# A nanobody against an antibiotic biosynthesis monooxygenase

The target is an antibiotic biosynthesis monooxygenase from the PVC group of bacteria, or possibly one domain of it. The site spans a helical stretch and a neighbouring strand. The binder is a 125-residue nanobody.

Target sequence: MICVIATIEVAAGRRDELLALFRNLVPKVRAEDGCIEYAPLIDAPGGLAAQAPPNENSLVILEKWESLDALKAHLKTIHMAEYFEQAEQLRLSMELRILRPALE

Starting binder: QVQLVETGGGLVQAGGSLRLSCAASGRRSLIIGWAWFRQAPGTEREFVALIGQHDETNYADSVKGRFVISRDNDKNMAYLQMNSLKSEDTAIYYCGATNGMIDLEYRSESEYKYWGQGTQVTVSS

Co-folded model of the target and the binder:
């Protein structure tokens, strides 16, 4: 099992457009073999001093996959290729963290 | 759509060096990864080098230690420094780029969405 955190910087004022793409994409990704979790997330008002300032132009994707091979297969699907094309002008940057459980 | 243009090709004697450049122009799009491929006459296009978003690199065994791929995100460019050139390096060199995720171990041209027209490198003995 691996966890993935994808952080996307979105073109100013265009986060709702990107979220609309994910509304159609998420059911397709969740149906993939080896997908455990796939969830687009935005900042919530936490009111805690350690929370980083909320960013209205940021989108985080929280993912869990059965294996690294499942994640790599996911990235080669037709629906991901279509998403990358549709999102071409919406994403200013993207960072990916691939994580494994430290305590089992 | 991103358009890629290669420059820096030409004729060079064996043992010499060349630096290829690839510039992305047109719409400004996120580029996650860059690659160089090459094609000699009568052969299929073959992988040369790739570079990821955090300067992670992978090289074909035939060029490892002689070629260095690099990128400049501010200028939206990629480079291939080719040293100790051999006649076997004679080919058309193609620059590729992608806004999708790349597998650092998967060297297929299908990983790259955008392609340049190529630049000729000729190594004479």
């Amino acid at each position: 099992m691996i966890c993935v955190i994808a952080t996307i910087e979105v073109a100013a004022g265009r986060r709702d457009e990107l979220l609309a793409l994910f509304r159609n994409l998420v059911p397709k990704v969740r149906a993939e073999d080896g997908c455990i979790e796939y969830a687009p997330l935005i900042d919530a008002p936490g009111g805690l001093a350690a929370q980083a300032p909320p960013n209205e132009n940021s989108l985080v994707i929280l993912e869990k996959w059965e294996s690294l091979d499942a994640l790599k297969a996911h990235l080669k699907t037709i629906h991901m290729a279509e998403y990358f094309e549709q999102a071409e002008q919406l994403r200013l940057s993207m960072e990916l963290r691939i994580l494994r459980p430290a305590l089992e | 759509q991103v358009q890629l243009v290669e420059t820096g090709g030409g004729l060079v004697q064996a043992g010499g060096s060349l630096r290829l450049s690839c510039a992305a122009s047109g719409r400004r799009s996120l580029i996650i990864g860059w690659a160089w491929f090459r094609q000699a006459p009568g052969t299929e296009r073959e992988f040369v080098a790739l570079i990821g978003q955090h300067d992670e690199t992978n090289y074909a065994d035939s060029v490892k230690g002689r070629f260095v791929i690099s990128r400049d995100n501010d200028k939206n460019m990629a480079y291939l420094q080719m040293n100790s050139l051999k006649s076997e390096d004679t080919a058309i060199y193609y620059c590729g780029a992608t806004n999708g995720m790349i597998d650092l171990e998967y060297r297929s041209e299908s990983e790259y969405k955008y392609w340049g027209q190529g630049t000729q490198v000729t190594v004479s003995s």

Numbering runs sequentially along each chain, with no antibody scheme. The target presents K72, L75, K76, F84, E85, E88 and Q89 on helices, R91 in a loop, and L92 through L96 on the strand. All structures and outcomes here come from computation, not experiment. Each step makes replacements in the current lead, the best binder so far.

## Around target F84 and E88

With the starting design as the baseline, S29V/N99S raises predicted affinity. In CDR1, V29 rests against target E88, where serine made a hydrogen bond. In CDR3, position 99 trades a hydrogen bond to the target's F84 backbone for one to E88 and keeps its backbone bond to R91. Binder K113 gains a salt bridge to target E85. The pair carries forward, its credit undivided.

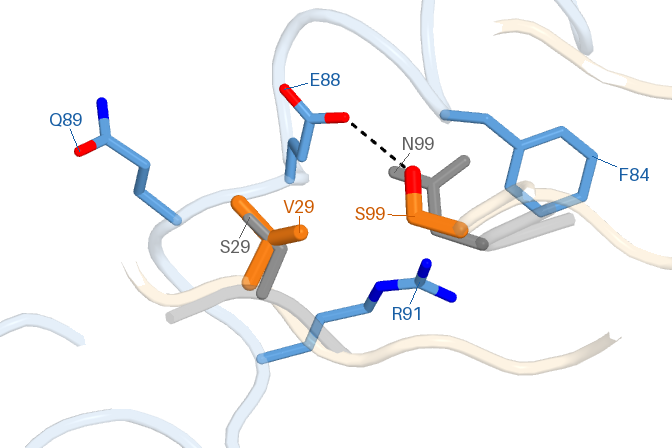
N99S and S29V near target F84, E88, Q89 and R91, with old side chains gray, new ones orange and target residues blue. Each close-up shows one of several predicted models, with close polar atoms joined by dashes; the text counts only contacts that most of the models share.

Next, G100A versus the current lead: the variant is predicted to bind tighter. Glycine only grazes target F84 and R91, whereas alanine's methyl meets the F84 ring, probably filling a small hydrophobic gap. Binder S99 also settles against target E88. A100 stays.

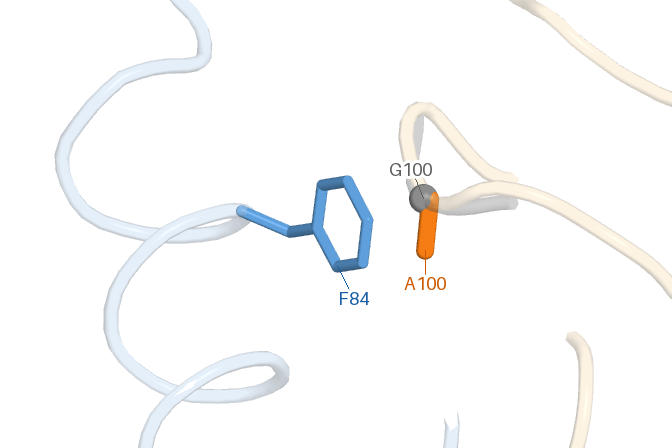
G100A beside target F84.

## The strand and the helical face

Q53L, in CDR2, comes out equivalent to the current lead in predicted binding. Leucine replaces a hydrogen bond to the target's M94 backbone with nonpolar contact to that residue, which binder I32 also touches. Binder H54 switches its hydrogen bond from target E95 to the M94 backbone. The exchanges seem to cancel, and the lead is unchanged.

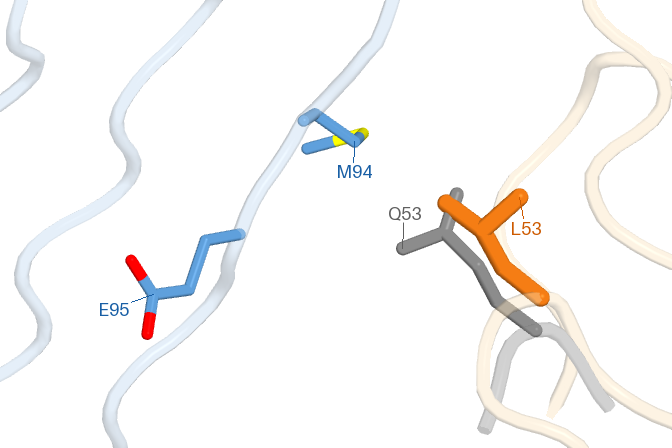
Q53L with target M94 and E95.

Relative to the current lead, S99K/K113Y lowers predicted affinity sharply. The complex cannot be modelled reliably, so new contacts are unknown. Lysine may be too long for serine's place beside target E88, and tyrosine cannot form the salt bridges K113 made to target E85 and E88. Both are dropped.

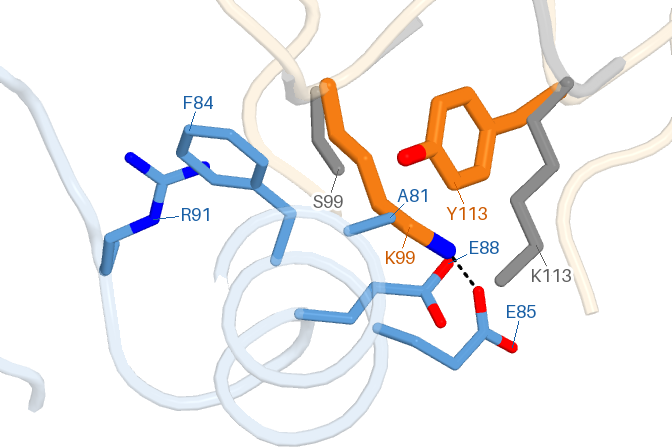
S99K and K113Y with target A81, F84, E85, E88 and R91.

R27Y/M101F is expected to bind more weakly than the current lead. Y27 hydrogen-bonds to target Q89 but gives up arginine's salt bridge to E88. F101 keeps target L75 and L96 but loses M94, perhaps because a rigid ring adapts less well than methionine. Binder S99 and Y114 also lose contacts with target E88. Neither replacement is kept.

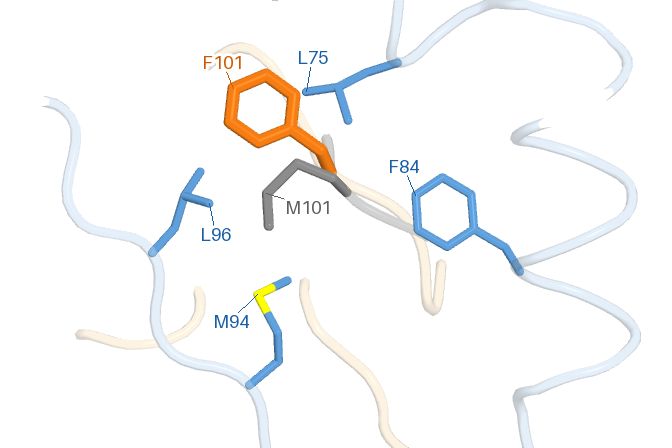
M101F among target L75, F84, M94 and L96.

For L30I/S99N/K113F/Y114R against the current lead, the prediction is far worse. I30 extends its contacts to target M94, R114 forms a salt bridge to target E88, and binder Y112 reaches target L75 and A81. However, N99 leaves E88 for target F84, and F113 forfeits the bridges to target E85 and E88. Those losses plausibly dominate, and the set is discarded.

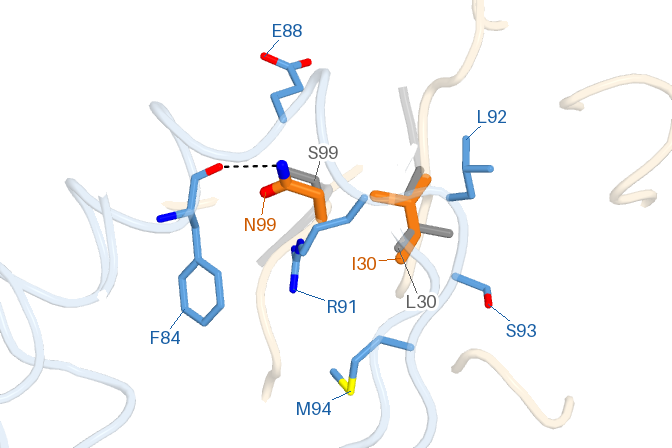
L30I and S99N with target F84, E88, R91, L92, S93 and M94.

Taking the current lead as the baseline, M101A/D103E/Y106F/K113R reduces predicted affinity. E103 bridges to target K76 as well as K72, F106 still lies against K76, and R113 preserves the bridges to target E85 and E88. But A101 retains only L75 of the target's hydrophobic patch, and binder S99 and Y114 lose contacts with E88. The added charge pairing apparently cannot compensate, so the lead stands.

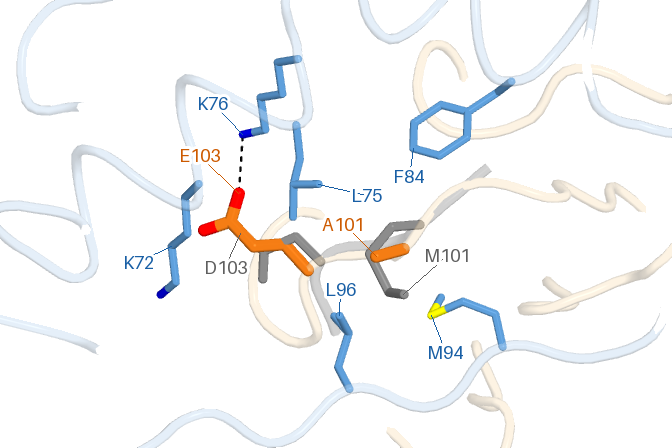
M101A and D103E with target K72, L75, K76, F84, M94 and L96.

## CDR2 and the hydrophobic patch

D55G versus the current lead: the two are predicted to bind about the same. Neither residue at this CDR2 position makes lasting contact with the target, which probably explains the indifference. D55 remains.

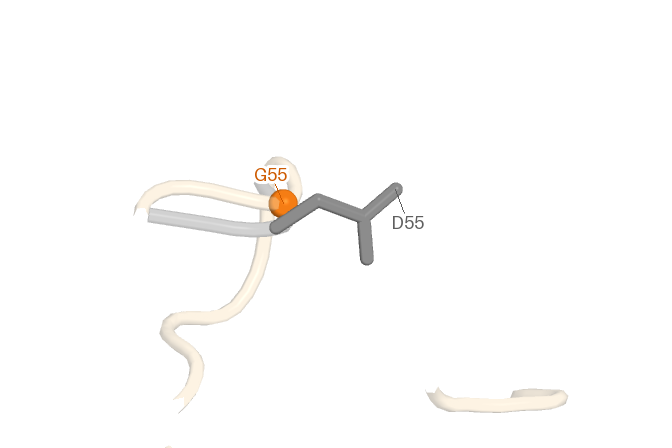
D55G, with no target residue close enough to draw.

M101V/L104I is computed to be on a par with the current lead. V101 keeps target L75 and L96 and exchanges M94 for F84, so a short branched side chain seems able to serve this patch. Position 104 has no steady target contact either way. The pair is not adopted here.

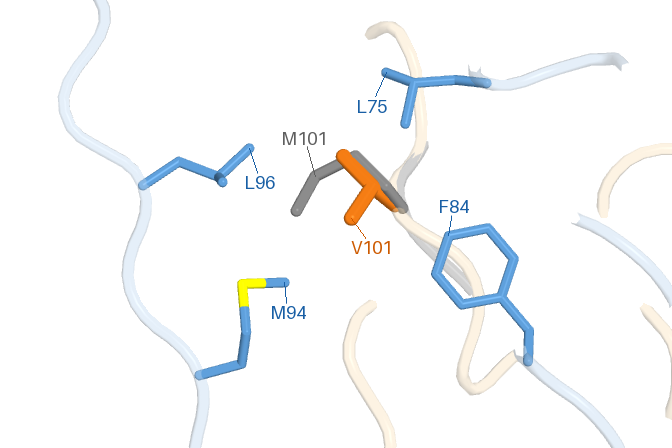
M101V among target L75, F84, M94 and L96.

Compared with the current lead, Q53L/S99N lowers predicted affinity. L53 rearranges the contacts at target M94 as before. N99 bonds to the target's F84 backbone instead of E88, and binder Y114 no longer rests against E88. Since Q53L alone was neutral, S99N is the likely cause. The lead holds.

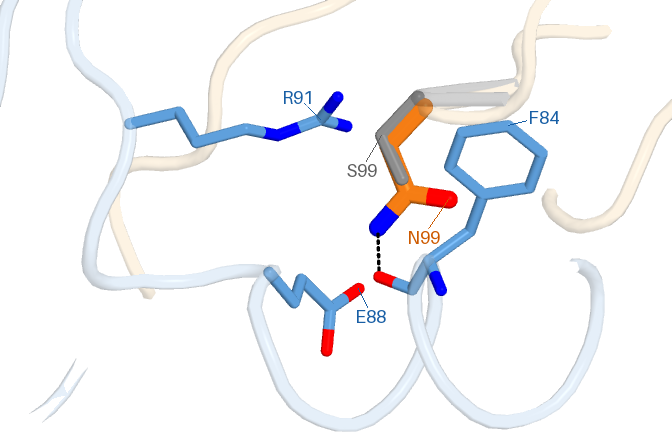
S99N with target F84, E88 and R91.

G33A/Q53L/M101V/L104I is predicted to bind tighter than the current lead. L53 and binder I32 lie against target M94, binder H54 bonds to its backbone, and V101 touches target L75, F84 and M94. Neither A33 nor I104 makes steady target contact. G33A is the only new ingredient and might stiffen CDR1, but its effect cannot be separated from that of combining previously neutral replacements. All four carry forward.

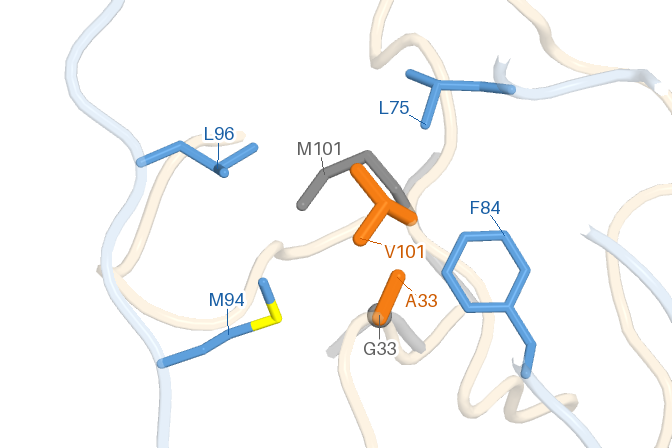
M101V and G33A with target L75, F84, M94 and L96.

R28A/I32V/L53V/H54A gives worse predicted binding than the current lead. Position 28 is marginal to the interface with either residue. The shorter V32 and V53 scarcely reach target M94, and A54 loses the hydrogen bond to its backbone. Binder L30 picks up M94, but the thinner cover there probably costs more. The set is dropped.

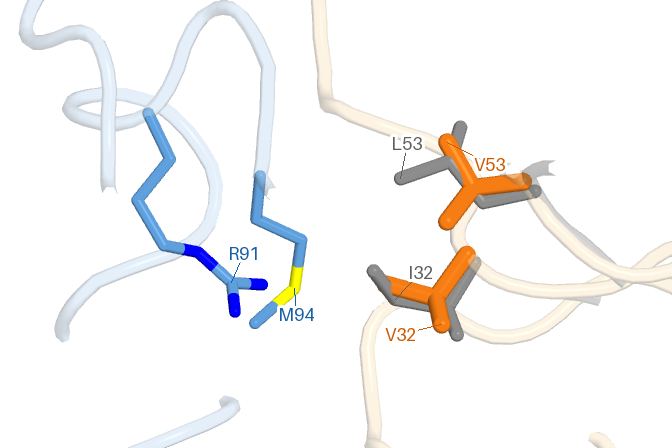
I32V and L53V with target R91 and M94.

## Target E88 and M94

With the current lead as the baseline, R28T/S99D greatly lowers predicted affinity. T28, like arginine, only brushes target Q89. D99 puts a negative charge beside target E88, and binder K113 loses its salt bridge to that glutamate. Repulsion is the likely explanation, and neither replacement is kept.

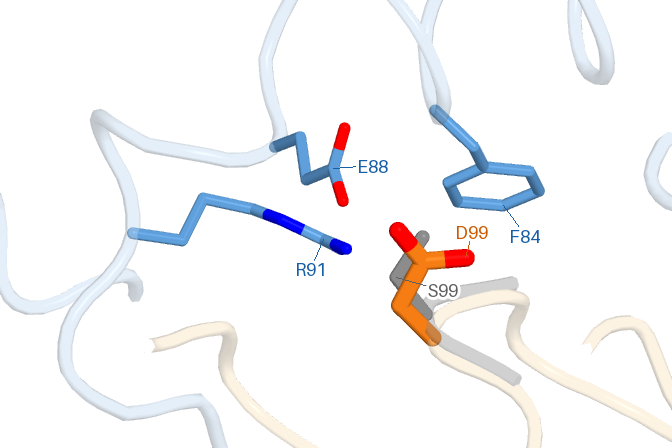
S99D with target F84, E88 and R91.

S99N/V101I versus the current lead: the variant is expected to bind more weakly. N99 now hydrogen-bonds to both target E88 and the F84 backbone, and I101 adds target L96, while binder Y114 loses its close fit against E88. These contacts do not readily explain the decline, though two larger side chains may crowd the site. The lead is unchanged.

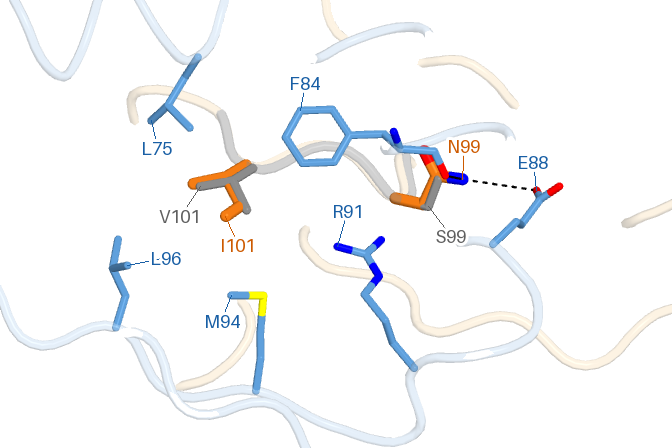
V101I and S99N with target L75, F84, E88, R91, M94 and L96.

L30N/S99W/V101D/D103Q comes out far worse than the current lead in predicted binding. No trustworthy arrangement of the complex emerges. The set makes the leucine beside target R91 through S93 polar, puts a bulky ring at 99, brings charge to the hydrophobic patch and removes the charge that pairs with target K72. Any of these could contribute, and all are discarded.

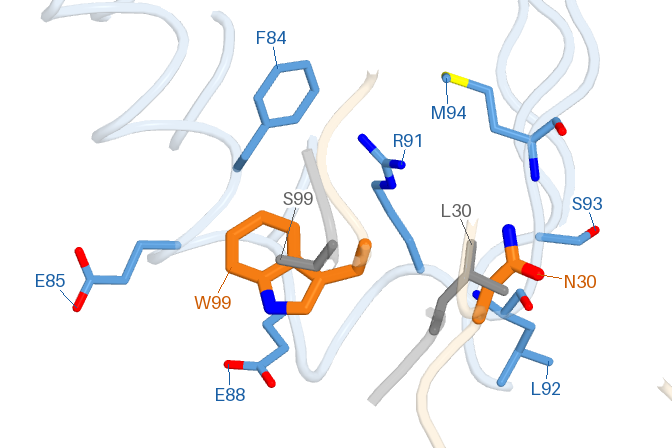
L30N and S99W with target F84, E85, E88, R91, L92, S93 and M94.

Relative to the current lead, L53G lowers predicted affinity. Glycine loses leucine's contact with target M94, and binder H54's new contact with target E95 apparently does not make up for it. Position 53 seems to need a side chain that reaches M94, as both glutamine and leucine do. L53 stays.

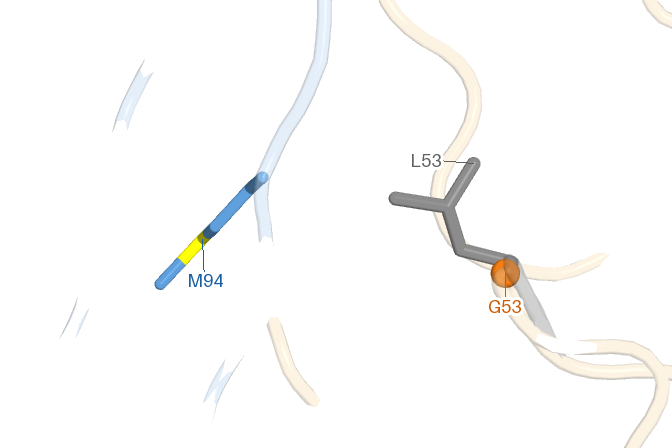
L53G beside target M94.

## What this target wants

The best design carries S29V/G33A/Q53L/N99S/G100A/M101V/L104I. It is predicted to bind far better than the start, with moderate confidence in the modelled interface.

Final binder: QVQLVETGGGLVQAGGSLRLSCAASGRRVLIIAWAWFRQAPGTEREFVALIGLHDETNYADSVKGRFVISRDNDKNMAYLQMNSLKSEDTAIYYCGATSAVIDIEYRSESEYKYWGQGTQVTVSS

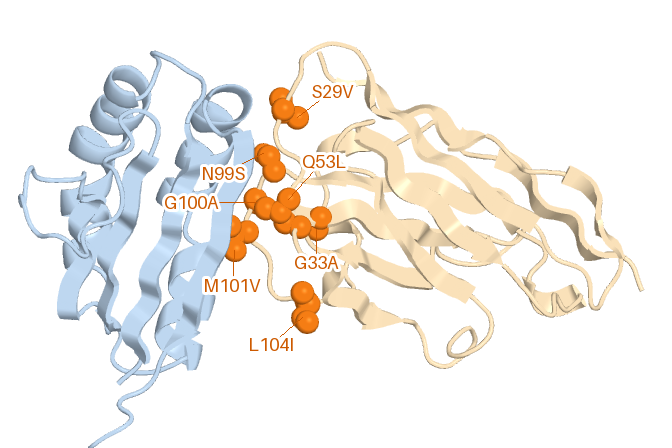
The whole final complex, with the target pale blue, the binder pale orange and side chains that differ from the start as orange spheres.

The predictions favor a nonpolar centre. Binder A100 meets target F84, and valine or methionine at 101 covers the patch around target L75 and M94. Binder I32 and L53 flank M94, H54 bonds to its backbone, and L30 lies along target R91 through S93.

Around that centre, they favor a small, neutral hydrogen-bonding residue at binder position 99, namely serine, which joins V29 and Y114 around target E88. The favored design also keeps complementary charges, with binder K113 facing target E85 and E88, D103 facing K72, and E111 facing K76.

The predictions argue against bulk or charge at 99, removing the positive charge at 113, and trimming the side chains at 32, 53 and 54. Most of these warnings rest on combined replacements, so they are less certain than the isolated preferences for alanine over glycine at 100 and leucine over glycine at 53.